Q: The target is the thiol:disulfide interchange protein DsbD N-terminal domain-containing protein from Myxococcaceae.

Target sequence: MDPASLYEVTTEGTSTQVKAGEKGTFVLAIKSKAGAHVSDEAPLKLELKGSQLTPAKEKLVLADSVARKAEGQAFADPRFEVPFTAAAAGKGSLDAKLVFFICTEKLCARQQKTFSLPVEVL

Starting nanobody, numbered sequentially along the chain: QVQLQESGGGLVQAGGSLRLSCAASGYTTSSLASGWYRQAPGKEREFVAAILTSGMTPYADSVKGRFTISRDNAKNTVYLQMNSLKPEDTAVYYCAAPERKNTDLYYWGQGTQVTVSS

Backbone model:
């Protein structure tokens, strides 16, 4: 079984344009499929670097997720919303590396995903 | 006061085996996940293995199939059995336990050196 089939990662909601001097938001969400969950006991690390952009936080862990368990749920799908700023007009980018464990009742598997997102600074 | 003490490191030839131990005091191995990390010279500390409260044992890709984490809750001790050792496994190995769930705060041991010669 391919553990990567147990989830999807999106960056939907990430700012693609910002004015110089204003804030944008980097968004990353993990959506686990039925029977799977992101482990809250094995490490999660999200590294975020900006080119021409300055994220408010560059190294994030599961505790930085804004998602919370609904009542009666054992796990929550993580969601990260990281502000970033840009000082000067031009082309910038956000580069993200995500490492986490996807678990079922039978396995926990390490996953790594990378993203490179262009952001236009006006 | 939480204390974690590693032991069992040493010099071993490639293909050999070592068993590391992590004795815990002030921390209950049955109540929270426990894990092993390692740091090679000039590199960042990296995850090796964990044993979760459920009993599941996630591993780093580089050690999966060669290393086995286990625990003995009666002795409050976590073990790492390392088989088929390679020179790239050379590192200081650290026992780690989270302060609580969903935290970036960890208790760390002092580390034990593992050196794998070719």
């Amino acid at each position: 079984m391919d553990p990567a089939s147990l989830y999807e990662v999106t960056t939907e909601g990430t700012s693609t344009q910002v004015k110089a001097g204003e804030k944008g938001t980097f968004v990353l969400a993990i959506k686990s499929k039925a029977g799977a969950h992101v482990s809250d006991e094995a490490p999660l690390k999200l590294e975020l670097k900006g080119s021409q952009l300055t994220p408010a936080k560059e190294k994030l862990v599961l505790a930085d997720s804004v998602a919370r368990k609904a009542e009666g749920q054992a796990f929550a799908d993580p969601r990260f919303e990281v502000p970033f700023t840009a000082a000067a007009a031009g082309k910038g980018s956000l580069d993200a590396k995500l490492v986490f464990f996807i678990c079922t009742e039978k396995l926990c598997a390490r996953q790594q995903k990378t993203f490179s997102l262009p952001v236009e600074v006006l | 006061q939480v204390q974690l003490q590693e032991s069992g490191g040493g010099l071993v030839q490639a293909g050999g085996s070592l068993r590391l131990s992590c004795a815990a005091s002030g921390y209950t191995t049955s109540s929270l996940a426990s894990g092993w990390y390692r740091q090679a010279p000039g590199k960042e500390r990296e995850f090796v293995a964990a044993i979760l409260t459920s009993g599941m044992t996630p591993y780093a890709d580089s050690v999966k199939g060669r290393f086995t984490i286990s625990r003995d809750n009666a002795k409050n001790t976590v073990y790492l059995q390392m088989n088929s050792l390679k020179p790239e496994d050379t590192a200081v190995y650290y026992c780690a336990a989270p302060e609580r769930k969903n935290t970036d705060l960890y208790y760390w041991g002092q580390g034990t050196q593992v050196t794998v010669s070719s």

A: All structures and binding effects here are computed predictions, not measurements.

Q: Is the design with P58Y, Y59G and N102T likely to gain or lose affinity?

A: Likely to lose it, with no reliable pose. The binder's Pro58, in CDR2, rests against the target's Phe101 and Cys108, while its Tyr59 and CDR3 Asn102 only graze the target. Tyrosine may be too bulky at 58, but the substitutions cannot be separated.

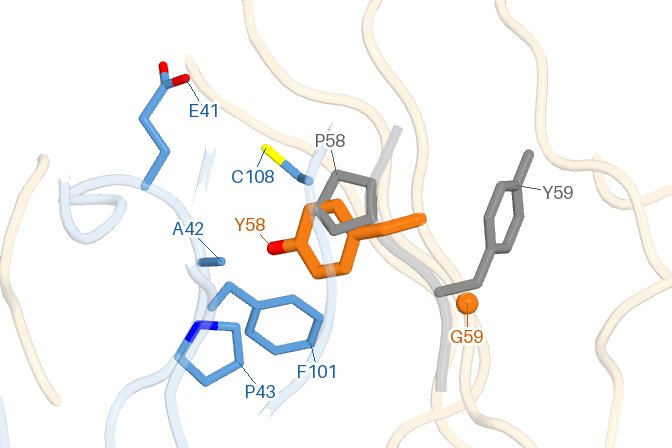
P58Y and Y59G near target Phe101 and Cys108, with old side chains gray, new ones orange and target residues blue. Dashes in these pictures mark polar contacts in a single prediction; the description keeps to bonds found in a majority of the models.

Q: After L52A, M56F and Y59W, does binding go down?

A: Yes, it is predicted to fall, and the placement becomes uncertain. In CDR2, Leu52 covers target Glu41 and Ala42, and Met56 lies along target Glu105 through Cys108. Alanine offers less surface, and a rigid ring may fit less well than flexible methionine.

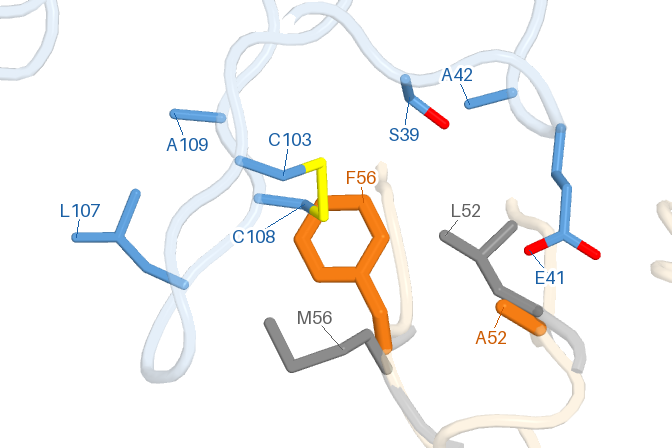
M56F and L52A laid onto the earlier pose, near target Glu41, Ala42 and Cys108.

Q: Does the nanobody bind better with T53I?

A: No, worse in the prediction, which yields no dependable complex. CDR2's Thr53 hydrogen-bonds to Glu41, on a target loop, through both backbone and side chain. Isoleucine has no hydroxyl to offer that carboxylate, which probably explains the loss.

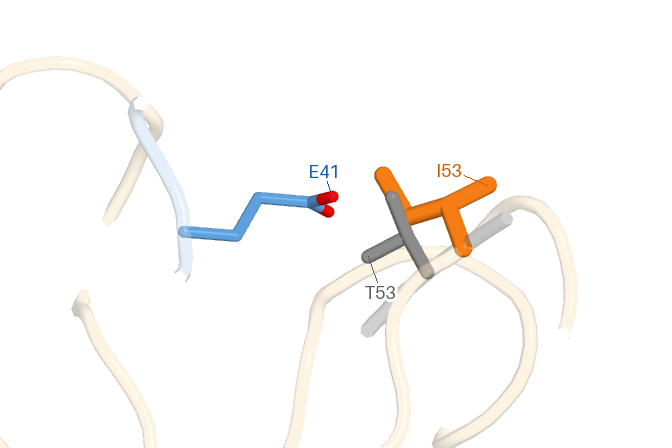
T53I beside target Glu41.

Q: Should I prioritize T53Y with M56S and D104L?

A: No, predicted binding falls, without a settled pose. The design replaces Thr53 at target Glu41, shortens the methionine lying along target Cys108, and changes CDR3's Asp104, which touches target Val61. Any of these could contribute.

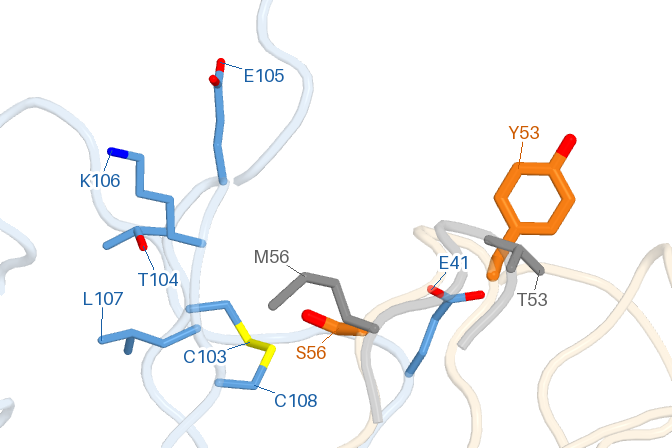
M56S and T53Y laid onto the earlier pose, near target Glu41, Leu107 and Cys108.

Q: Do T53N and T103I leave binding better or worse than the incumbent's?

A: Worse, as modelled, with no trustworthy pose. CDR3's Thr103 merely brushes target Ala63, so I suspect position 53. Asparagine can donate hydrogen bonds, but perhaps not in the geometry that target Glu41 requires.

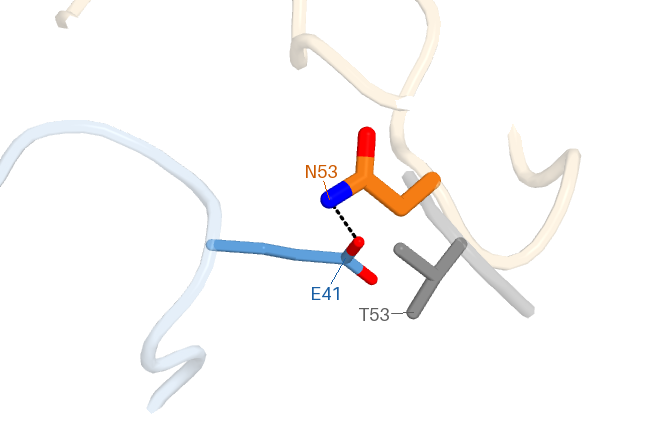
T53N beside target Glu41.

Q: Do A33G, Y59R and N102D do anything to binding?

A: Not really, they are predicted to be neutral. In CDR1, Gly33 trades alanine's packing against target Glu41 for a backbone hydrogen bond. Asp102 settles against target Leu62, and Arg59 stays as peripheral as the tyrosine. The starting design remains the incumbent.

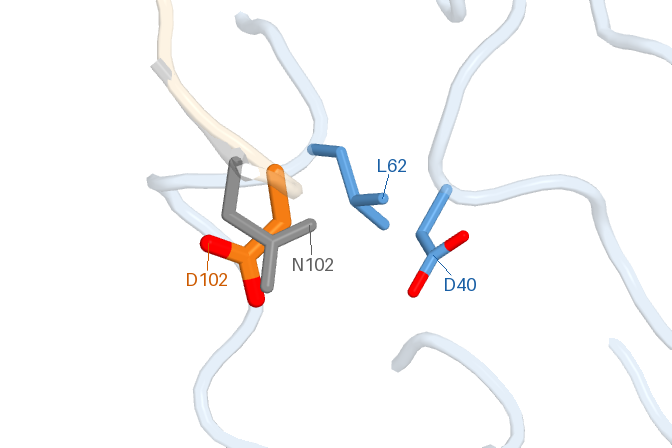
N102D near target Asp40 and Leu62.

Q: Is affinity likely to rise or fall with M56D, Y59W and N102V?

A: Likely to fall, and no convincing complex forms. Positions 59 and 102 contribute little contact, whereas aspartate at 56 would put a short, charged group by target Leu107 and Cys108. That mismatch is plausible, though not isolated.

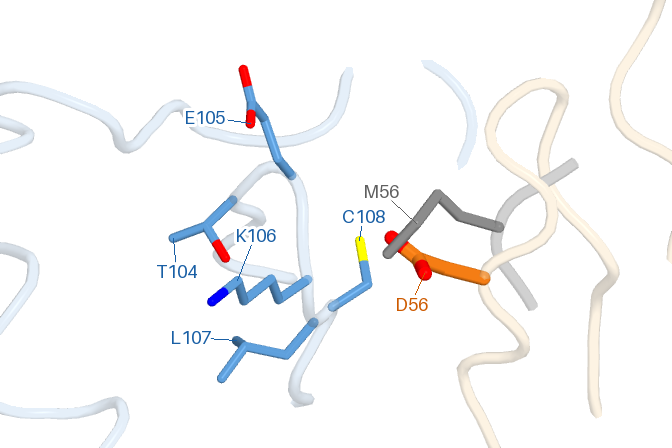
M56D beside target Glu105, Lys106, Leu107 and Cys108.

Q: Does binding drop after P58W, K101R and T103Y?

A: Yes, it is expected to drop, with the pose unresolved. All three side chains grow, including CDR3's Lys101, which touches target Glu41. Arginine keeps the charge, so tryptophan crowding target Phe101 and Cys108 seems a likelier cause.

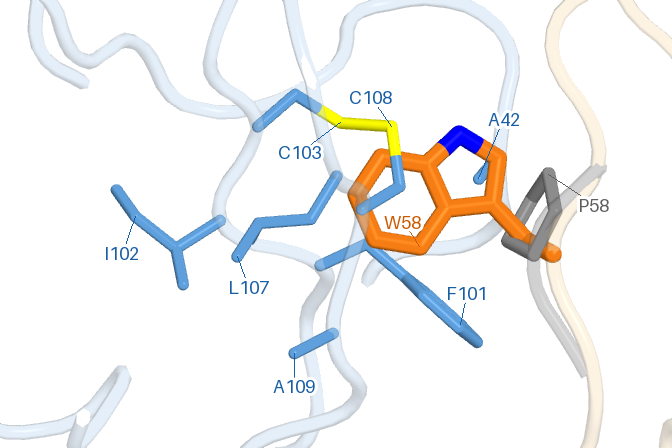
P58W laid onto the earlier pose, near target Phe101 and Cys108.

Q: Does Y59I make the nanobody bind better?

A: No, predicted binding is about the same, and the incumbent stays. Ile59 still grazes target Phe101 but no longer reaches Arg110. The binder's Pro58 gains contact with target Ala42, while Thr53 loses its backbone hydrogen bond to target Glu41. The aromatic ring appears dispensable.

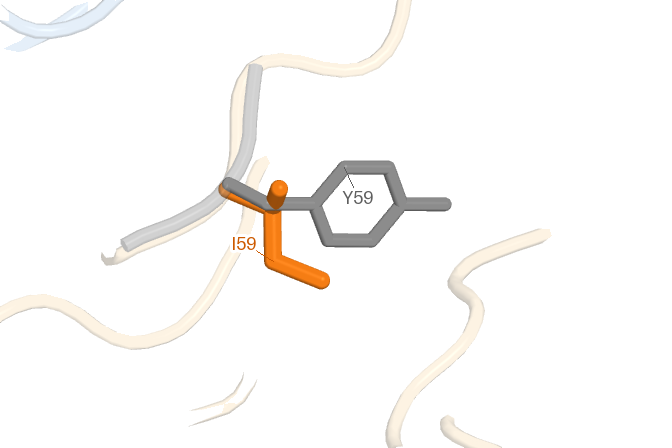
Y59I, with no target residue close enough to draw.

Q: Is T53V worth prioritizing?

A: No, computed binding falls and the pose becomes unreliable. Valine nearly matches threonine's shape, with a methyl replacing the hydroxyl. That points to the hydrogen bond with target Glu41, more than size, as what matters here.

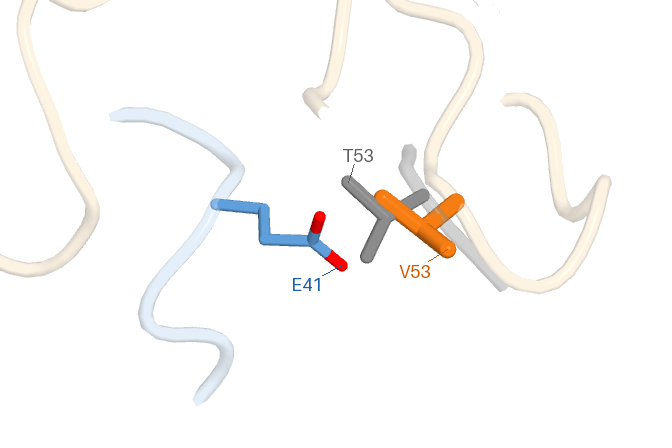
T53V beside target Glu41.

Q: Tell me whether P58V leaves binding better or worse than the incumbent's.

A: Far better, by prediction, and this design becomes the incumbent. Val58 meets the same target strand residues as proline, Phe101 and Cys108, and the binder's framework Asp61 adds packing against target Arg110. The contacts hardly explain so large a gain. Valine may fit this hydrophobic patch more snugly or free the backbone.

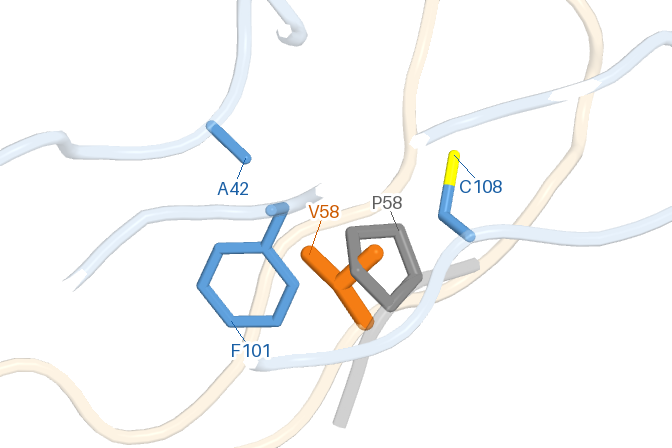
P58V near target Ala42, Phe101 and Cys108.

Q: Do S34T, K101G and N102R have any effect on binding?

A: Yes, they are predicted to strengthen it, and all are carried forward. Neither CDR1's Thr34 nor CDR3's Gly101 and Arg102 touch the target steadily, and Lys101's contact with target Glu41 is gone. The binder's Met56 regains contact with target Cys108. The cause is unclear, although glycine might let CDR3 rearrange.

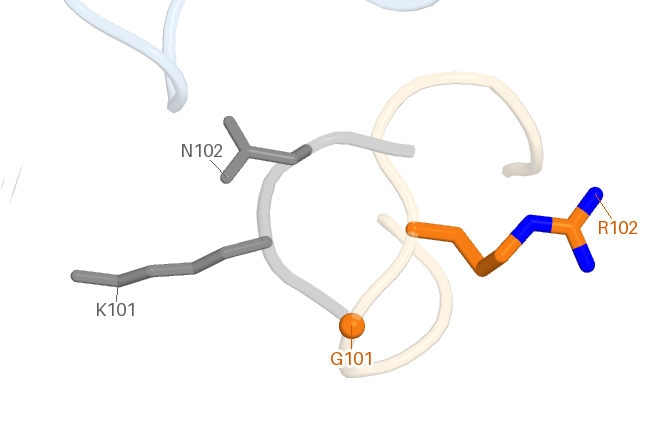
N102R and K101G, with the old binder laid onto the new pose and no target residue close enough to draw.

Q: Would L52N, V58K and D104I gain or lose affinity?

A: They are predicted to lose a great deal, leaving no credible pose. The design makes Leu52 polar beside target Glu41, puts a charge against target Phe101 and Cys108, and replaces Asp104, now touching target Ala63. Burying lysine could be especially costly.

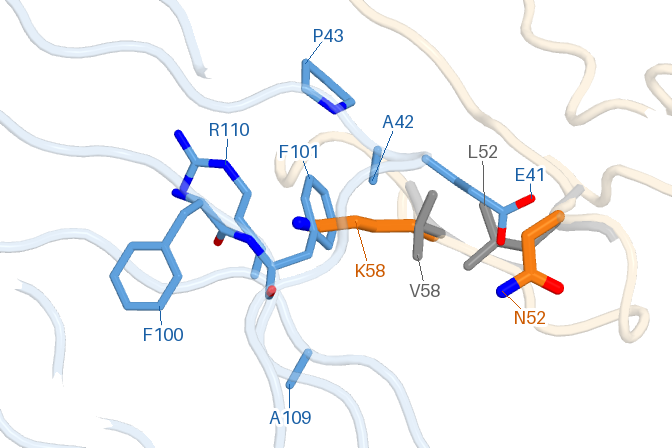
V58K and L52N laid onto the earlier pose, near target Glu41 and Phe101.

Q: After T53E and M56F, does binding decline?

A: Yes, steeply in the prediction, with no well-defined complex. Glutamate replaces a hydrogen-bond donor with a charge that should repel target Glu41. Phenylalanine may also disturb the fit along target Glu105 through Cys108.

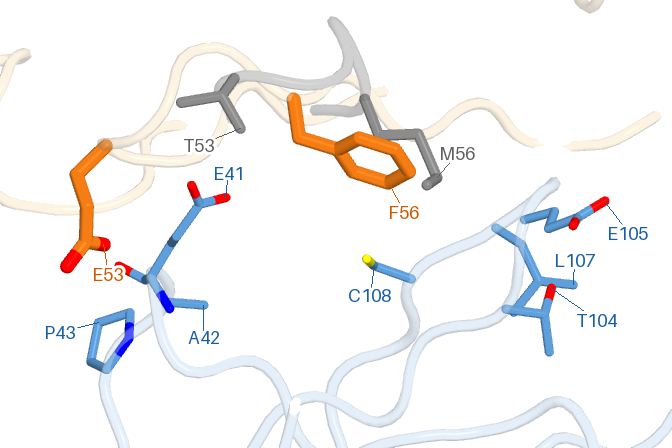
M56F and T53E near target Glu41, Leu107 and Cys108.

Q: Does the nanobody bind better with Y59G alone?

A: No, about the same as modelled, so the incumbent keeps Tyr59. Glycine retains the faint contacts with target Phe101 and Arg110. This suggests the first design suffered from P58Y or N102T, although the background differs.

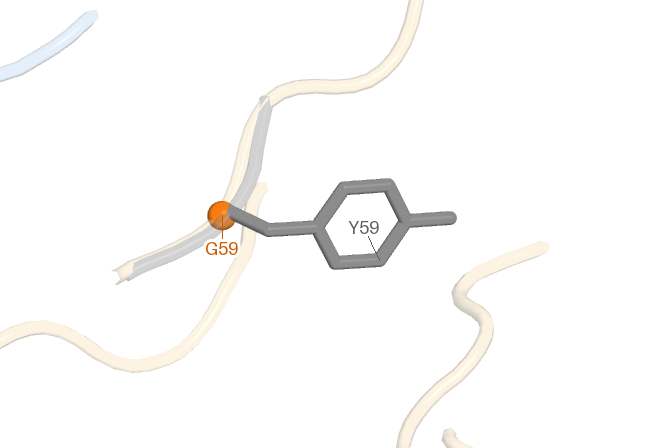
Y59G, with no target residue close enough to draw.

Q: Should I prioritize P98V with D104M?

A: Yes, predicted binding rises sharply, making this the incumbent. Both sit in CDR3. Where Asp104 touched target Ala63, methionine spreads across Asp40, Glu41, Ala42 and the helix residue Leu62. Val98 only skims target Glu41. The binder's Arg100 gains contact with target Asp40, its Leu52 with target Cys108, and its framework Glu44 forms a salt bridge to target Lys45. Removing a negative charge near an acidic loop plausibly helps, but losing the proline may also reshape CDR3.

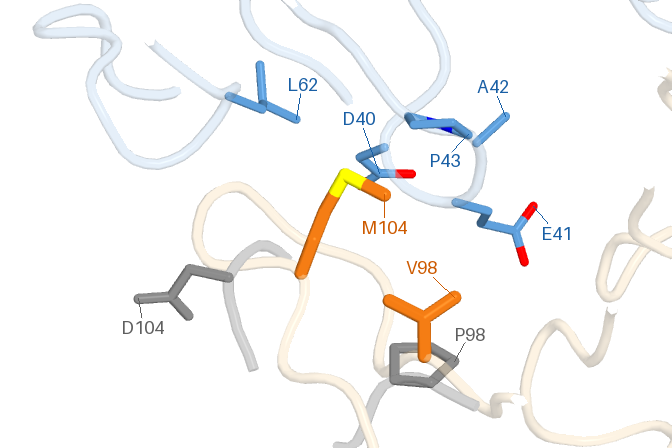
D104M and P98V near target Asp40, Glu41 and Leu62, with the old binder laid onto the new pose.

Q: Do A33P, Y59F and R100N leave binding better or worse than the incumbent's?

A: Worse, by prediction. Pro33 and Phe59 preserve their predecessors' contacts. Arg100, however, forms salt bridges with target Asp40 and Glu41 and touches Phe75, whereas asparagine only rests against Asp40. Hydrogen bonds from the binder's Gly101 to target Asp40 and Arg102 to target Ala63 also vanish, as does Leu52's contact with target Cys108. The lost positive charge is the likeliest cause.

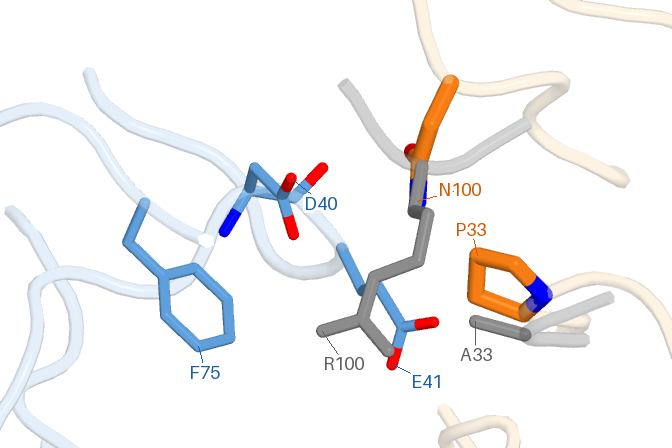
R100N and A33P near target Asp40, Glu41 and Phe75.

Q: Do L52M, V98R and E99N change binding at all?

A: Yes, they are predicted to weaken it greatly. Met52 keeps leucine's contacts, Arg98 hydrogen-bonds to the backbone of target Asp40, and Asn99 loses a marginal contact there. The binder's Met104 leaves target Asp40 and Glu41 while gaining Ala63, and Arg102 loses a hydrogen bond to that alanine. The new arginine may displace Met104, outweighing its own added bond.

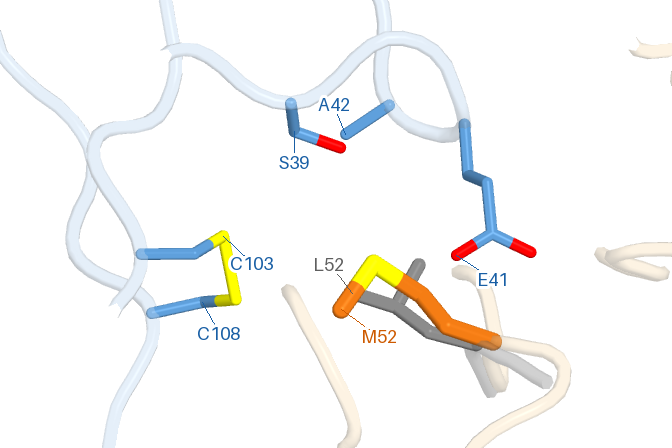
L52M near target Glu41, Ala42 and Cys108.

Q: Which design is best overall?

A: The one carrying S34T, P58V, P98V, K101G, N102R and D104M, predicted to bind far better than the start.

Final sequence: QVQLQESGGGLVQAGGSLRLSCAASGYTTSSLATGWYRQAPGKEREFVAAILTSGMTVYADSVKGRFTISRDNAKNTVYLQMNSLKPEDTAVYYCAAVERGRTMLYYWGQGTQVTVSS

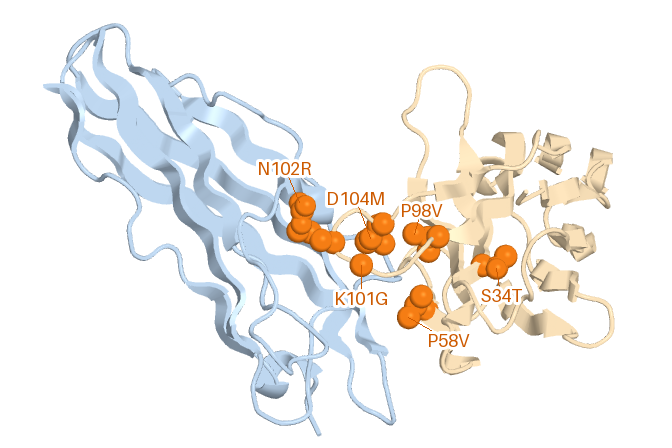
The final complex, target pale blue and binder pale orange, with side chains that differ from the start as orange spheres.

Q: What does this target want from a binder?

A: The predictions favor surrounding its acidic Asp40 and Glu41 with the binder's Thr53 hydroxyl, Arg100's positive charge and Gly101's backbone. They also favor flexible, uncharged methionine at 104, reaching target Leu62, though it arrives together with Val98.

The target's Phe101 and Cys108 patch suits the binder's hydrophobic Phe47, Leu52, Met56 and especially compact Val58. At the edges, the binder's Glu44 pairs with target Lys45 and Lys59, and its Asp61 with target Arg110. Binder position 59 tolerates very different side chains.

Above all, the predictions argue against removing the hydroxyl at 53. Less certainly, since those substitutions come in groups, they disfavor bulk or charge at 58, replacing Met56, small or polar residues at 52, losing Arg100 and placing arginine at 98.